# Side-chain changes in a minibinder against a bacterial ester cyclase

The binder covers a surface of a bacterial ester cyclase made largely of loops. One carries neighbouring glutamates and prolines, while others join a nearby helix in presenting methionines and isoleucines.

Target sequence: MSKEQNKALLSRIIKEVFNQGKISLIDDLLAPGFVEHEELPPGIPPGREAVKQHCTLFRSAFPDLKVTIDDTIAEGDKVAVRCTWSGTHEGEFMGIPPTGKSVSFGVIDIVRIAGGKVVEHWGQMDAMRMMQQLGAISTPGA

The 63-residue minibinder meets this surface mainly through its third helix.

Starting sequence: SRKEEVKQLFKELEKENDFSEEQKKAFKLVLEGKYGGRKDFKFTSEFLFAWTILRIIEKQLFG

A model of the two together, with the target as the first chain:
């Protein structure tokens, strides 16, 4: 696939799965052997099911979740995207009851694409900023 | 060890945060899972919170 087609695949996942909640598209757009490189808690199912749970978790906690693509670059079989995740904390999230607070935090995602499907993912989420915005954590000197 | 550095930074966070007893117990469990090889976890909201805190601490300490 071309770099443009690879960018479009990742953009489609963000728009239709994360922003629109079309969770079943994960089985169409990610390969059966998909590998998540972000370390997951014990007990989380591997592969595509982990992506489904991640998306479901955030959408239930932030029903107005909006993932905005800020930059996209492609090289070879990889696409990197810089995103802003935003929403209002209206559902239970990782043991935190709804606070009604707004969040806006950065996420960087890198995927590898083969055979027209996403085959692996690396991610970094600014979880500290998110948790501080929720009032769930404060650090010394802050 | 990394485990001890993580434990020490969590103690500093406890000074600034009113973590529930369930959250503190869950942190000990995720610490034993990550560094102690324990695998028999109950999947709870407090466990997910504790895991998130662990990952934040590790990023701050170890990049």
């Amino acid at each position: 696939m071309s770099k443009e087609q690879n960018k479009a695949l990742l953009s489609r996942i963000i728009k239709e799965v994360f922003n629109q909640g079309k969770i079943s598209l994960i089985d169409d757009l990610l390969a059966p052997g998909f590998v998540e490189h972000e370390e997951l808690p014990p007990g989380i199912p591997p592969g595509r099911e982990a992506v489904k749970q991640h998306c479901t978790l955030f959408r239930s906690a932030f029903p107005d979740l909006k993932v905005t693509i800020d930059d996209t670059i492609a090289e070879g079989d990889k696409v990197a995207v810089r995103c802003t995740w935003s929403g209002t904390h209206e559902g239970e999230f990782m043991g935190i009851p709804p606070t009604g607070k707004s969040v806006s935090f950065g996420v960087i995602d890198i995927v590898r694409i083969a055979g027209g499907k996403v085959v692996e993912h690396w991610g970094q989420m600014d979880a500290m900023r998110m948790m501080q915005q929720l009032g769930a954590i404060s650090t010394p000197g802050a | 060890s990394r485990k001890e550095e993580v434990k020490q930074l969590f103690k500093e966070l406890e000074k600034e945060n009113d973590f529930s007893e369930e959250q503190k117990k869950a942190f000990k469990l995720v610490l034993e899972g990550k560094y102690g090889g324990r695998k028999d976890f109950k999947f709870t909201s407090e466990f997910l919170f504790a895991w998130t805190i662990l990952r934040i601490i590790e990023k701050q300490l170890f990049g």

All structures and binding effects here are model predictions, so experiments might show something different. Each variant is compared with the template, meaning the best design so far. Target residues are marked as such, and all others belong to the binder.

## F41→Y/F49→I

What happens when one phenylalanine gains a hydroxyl and another becomes isoleucine?

The variant underperforms in silico. In the template, loop residue F41 rests on target P42, and F49 in helix 3 lies against target I96 and M131. The variant cannot be placed reliably, and neither change can be blamed alone.

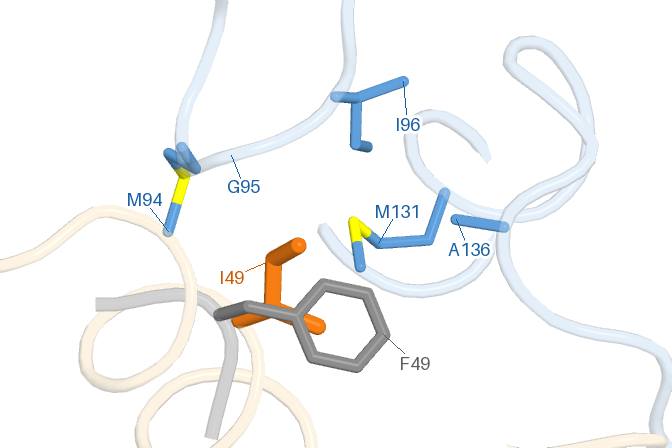
F49→I is shown with the old side chain gray, the new one orange, and target M94, G95, I96, M131 and A136 blue. Throughout, dashed lines are the polar contacts of just the one model drawn; a bond that most other predictions lack is treated as absent in the text.

## F49→I/R55→K

How does the same isoleucine fare alongside a lysine in helix 3?

Computed binding goes down. The template's R55 forms salt bridges with target E38 and E39. Lysine keeps the charge, but the variant's contacts are uncertain. Suspicion falls on the recurring F49→I, although it is not isolated.

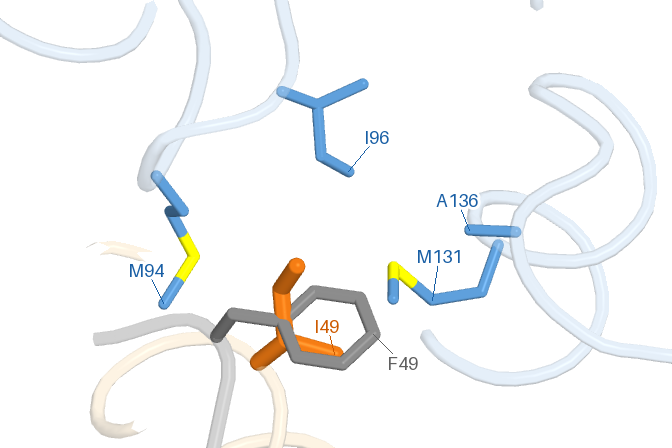
F49→I appears beside target M94, I96, M131 and A136.

## F19→L

Does it matter if this loop phenylalanine shrinks to leucine?

By the model, the variant is less likely to bind. F19 only grazes target A136, and the variant has no dependable placement, so the contacts do not explain the loss.

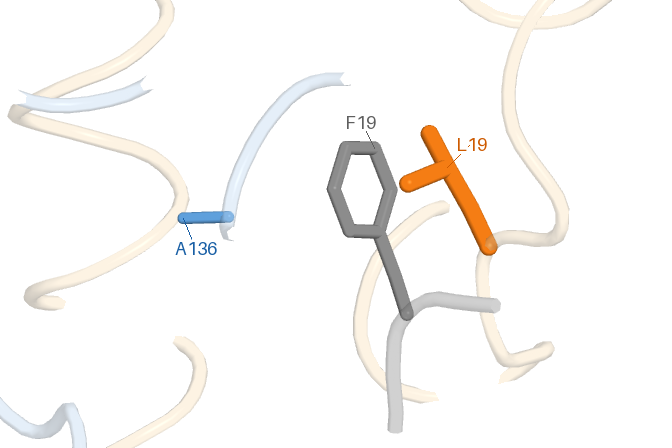
F19→L is shown near target A136.

## S45→P

What does proline do near the start of helix 3?

Computed binding goes up sharply, and this variant becomes the template. S45 hydrogen-bonds to target E92, whereas P45 sits against the nonpolar side chain of target M94. Proline restricts the backbone and is often well tolerated in a helix's first turn, so it may hold this end of the helix in a shape that suits the target loop.

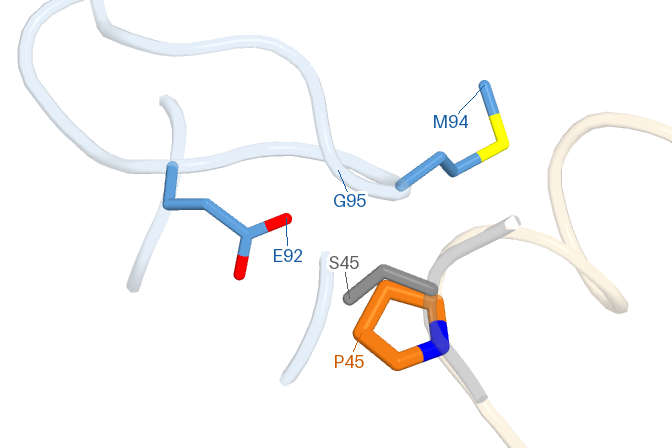
S45→P is drawn with target E92, M94 and G95.

## P45→Y/L48→T

What if that proline becomes tyrosine and the leucine one turn along becomes threonine?

This pair underperforms by a wide margin in silico. In the template, P45 and L48 both touch target M94, and L48 also reaches target L57. The variant's position is unresolved. Losing proline's rigidity, putting a small polar group on a greasy patch, or both could be responsible.

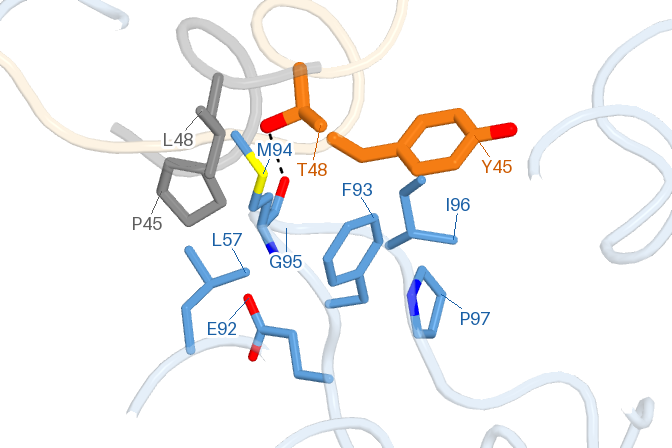
P45→Y/L48→T appears with target L57 and the target loop from E92 to P97.

## F41→Y

What does tyrosine at position 41 do by itself?

Computed binding is about level, and the template stays. Either ring leans on target P42, and the hydroxyl finds no new partner. This suggests that F49→I causes the earlier loss with F41→Y/F49→I, though the templates differ.

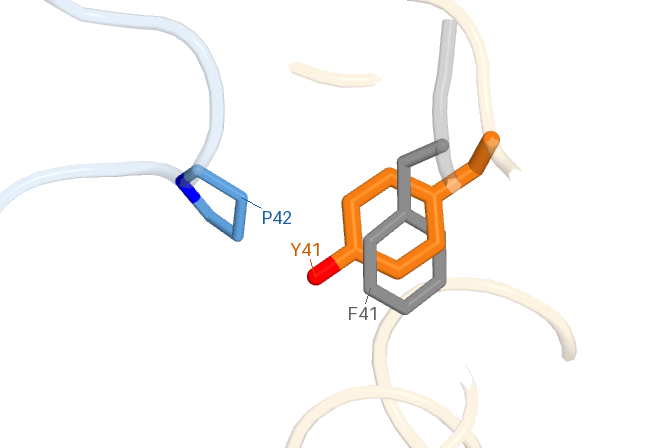
F41→Y is shown beside target P42.

## K34→Y

How does tyrosine compare with lysine in helix 2?

It leaves the design less likely to bind, by the model. K34 lies along target E39 and forms a salt bridge with it. Y34 keeps the contact and offers a hydrogen bond, but a neutral hydroxyl probably complements the carboxylate less well than a positive charge does.

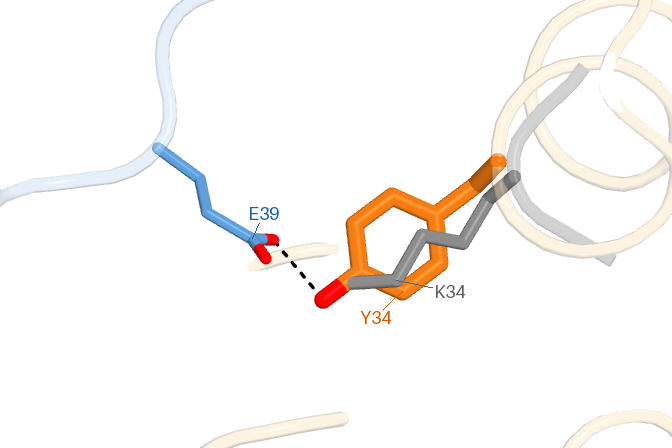
K34→Y is drawn with target E39.

## F49→M

What follows when methionine replaces the ring at position 49?

Computed binding goes down steeply. The model finds no reliable arrangement to replace that of F49 against target I96 and M131. Methionine is also hydrophobic, so the site seems to call for something more, perhaps the broad, rigid face of a ring.

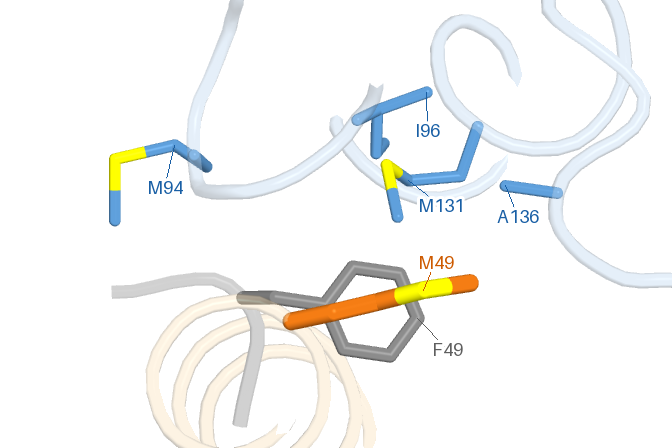
F49→M appears among target M94, I96, M131 and A136.

## K34→H/I56→V

What comes of histidine in helix 2 together with valine in helix 3?

The model rates this variant far less likely to bind and cannot settle its position. Histidine is mostly uncharged at neutral pH, so it would probably give up the salt bridge to target E39. Valine has less reach than I56, which touches target A127 and M128. Their effects cannot be separated.

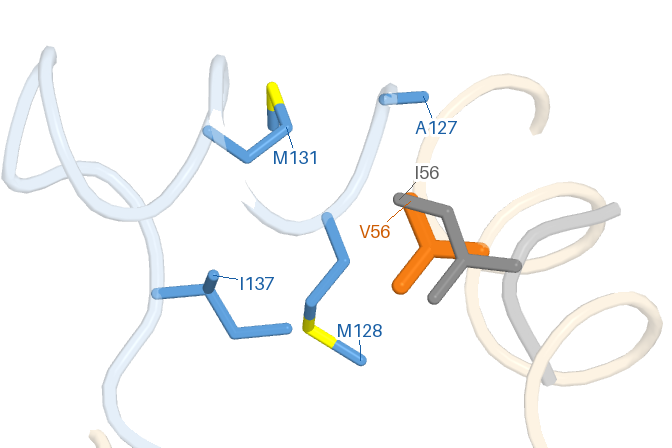
I56→V is shown with target A127, M128, M131 and I137.

## N17→Q/F49→D

How does the design respond to a longer loop amide and an aspartate at position 49?

It underperforms heavily in silico, with no trustworthy placement. The template's N17 contacts target I137 and S138 and hydrogen-bonds to the latter's backbone, a geometry that glutamine might upset. Aspartate would bring a charge to nonpolar target I96 and M131, which is usually costly, but either change could contribute.

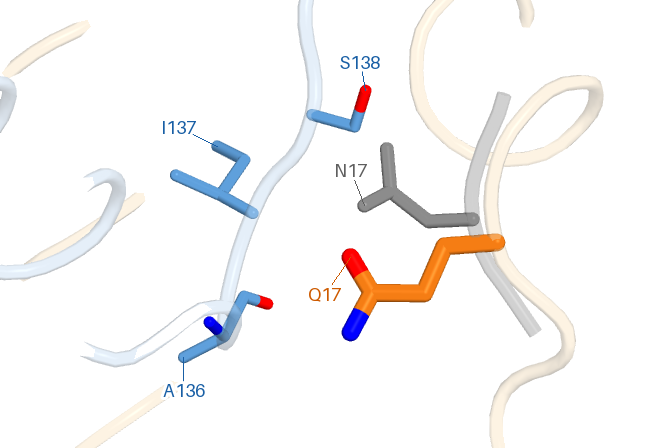
N17→Q is shown near target A136, I137 and S138, with the variant laid onto the earlier design's pose.

## K59→R

Does arginine differ from lysine near the end of helix 3?

In silico the two perform about equally, so K59 stays. Each hydrogen-bonds to target Q124, which suggests that either long donor can serve.

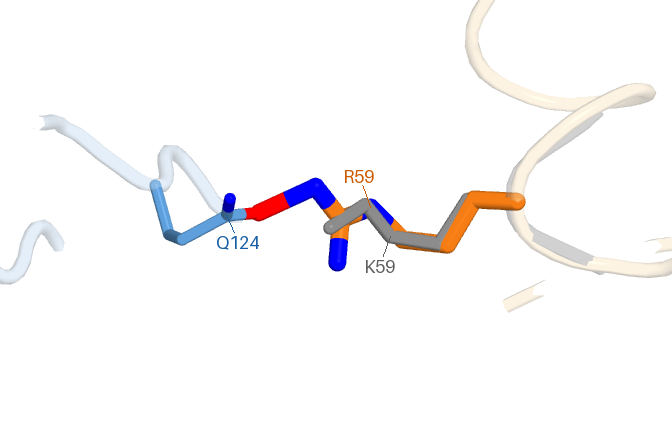
K59→R appears beside target Q124.

## P45→M

What happens when methionine takes the proline's place?

The design becomes much less likely to bind, by the model. P45 touches target M94, while the contacts of M45 cannot be established. Since another nonpolar residue does not substitute, proline's advantage plausibly lies in its compact shape or backbone restraint.

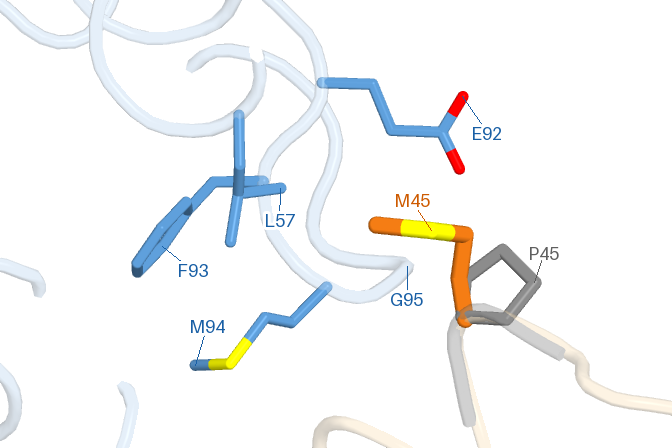
P45→M is drawn with target L57, E92, F93, M94 and G95.

## F41→K

What is the effect of trading this loop ring for a charged chain?

The variant outperforms the template in silico and replaces it. Unlike F41, K41 has no lasting contact with the target. F43 shifts from target I44 to target P42, P45 moves from target M94 to target G95, E16 gains target S138, and L48 loses target L57. The benefit may come from this resettling, or from added positive charge near an acidic surface.

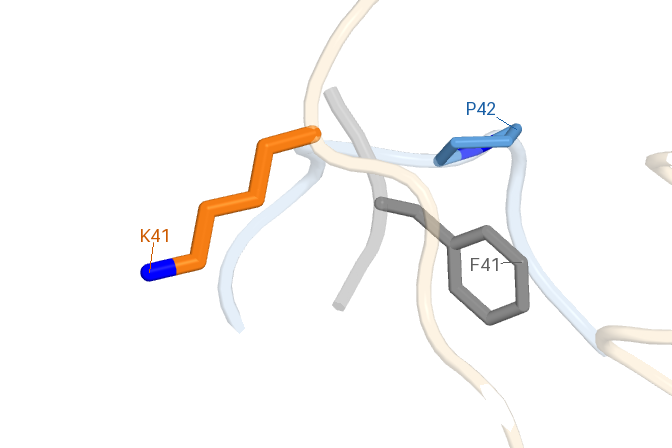
F41→K is shown near target P42.

## F43→S/F47→V

What if a loop phenylalanine becomes serine and one in helix 3 becomes valine?

Computed binding goes up, and both changes enter the template. S43 keeps the contact with target G43 but leaves target P42, which V47 still touches. P45 returns from target G95 to target M94, T52 also gains that methionine, and L48 reaches target P41, while E16 loses target S138 and P140. Smaller side chains may let helix 3 seat better, though neither earns the credit alone.

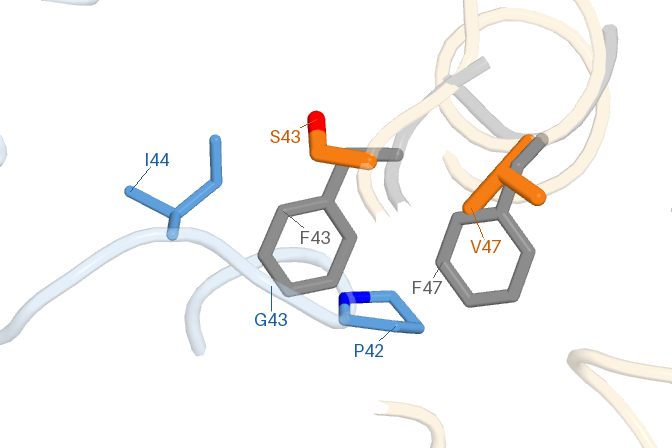
F43→S/F47→V appears with target P42, G43 and I44, with the old binder laid onto the new pose.

## R55→K

How does lysine at position 55 fare on its own?

The model finds it about as likely to bind, and R55 is retained. Both residues form a salt bridge with target E39, so charge seems to matter more than the group carrying it. Elsewhere, E16 regains target S138 and P140, while E58 approaches the like charge of target E39. The result again points to F49→I in the earlier pairing.

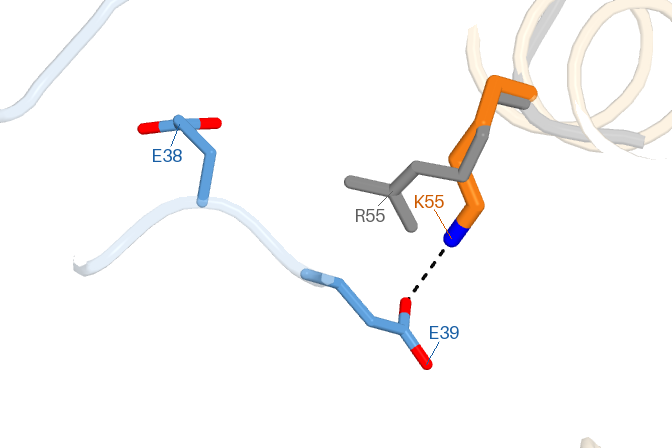
R55→K is drawn with target E38 and E39.

## V30→M

What does a longer side chain do at this position in helix 2?

It sends computed binding far down. Valine and methionine both merely brush target P42, so the direct contact explains little. K34 stops lying against target E39, S43 loses target G43 and P45 loses target M94. The extra length may displace the binder, at a cost that new E16 contacts and a backbone hydrogen bond between F49 and target M94 do not repay.

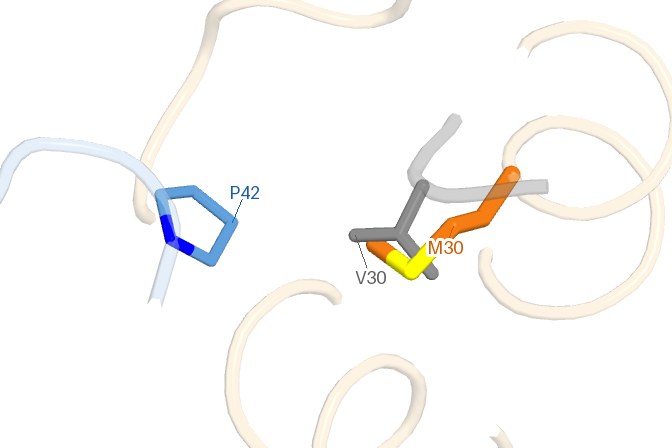
V30→M is shown near target P42.

## F49→V

How does valine compare with phenylalanine at position 49?

The variant greatly underperforms in silico. V49 touches target G95 instead of target I96 and M131, apparently being too short to span that patch. P45 also slips from target M94 to target G95, and K34 loses its close fit against target E39, although E16 gains target S138 and P140.

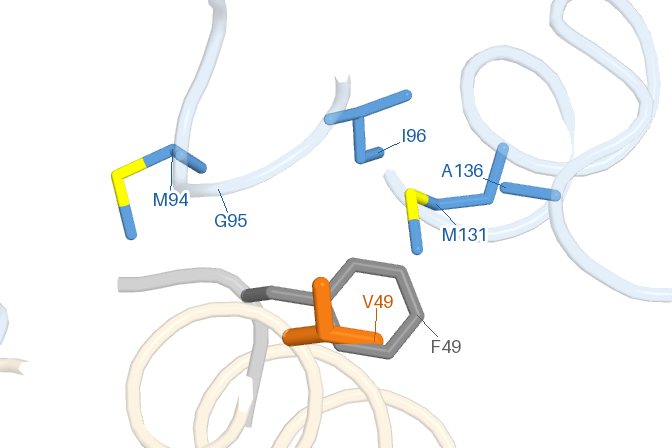
F49→V appears among target M94, G95, I96, M131 and A136.

## F41→K/F43→S/S45→P/F47→V

The best design overall carries these four changes and far outperforms the starting design in silico.

Final sequence: SRKEEVKQLFKELEKENDFSEEQKKAFKLVLEGKYGGRKDKKSTPEVLFAWTILRIIEKQLFG

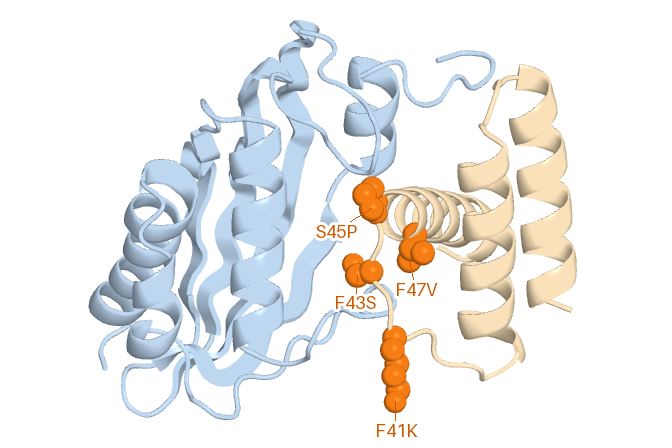
The whole final complex shows the target in pale blue and the binder in pale orange, with side chains that differ from the start as orange spheres.

## What this target wants from a binder

The predictions favor a nonpolar face on helix 3, with phenylalanine at position 49 against target I96 and M131 and proline at position 45 beside target M94. L48 and T52 share that methionine, I56 meets target A127 and M128, and W51 spans target E39 to P42. These last four are supported by their contacts, as none is varied alone.

Around that face, the model favors positive charge near target E39, supplied by lysine at position 34 and arginine or lysine at 55. Either basic residue at 59 can hydrogen-bond to target Q124, and N17 reaches the backbone of target S138. Near target P42, lysine at 41 and the smaller pair S43 and V47 are preferred to phenylalanines.

The predictions argue against replacing F49 with smaller or more flexible side chains, giving up P45, removing the charge of K34, or lengthening V30 to methionine. They also disfavor leucine at 19, so even a residue with little target contact is not necessarily free to change.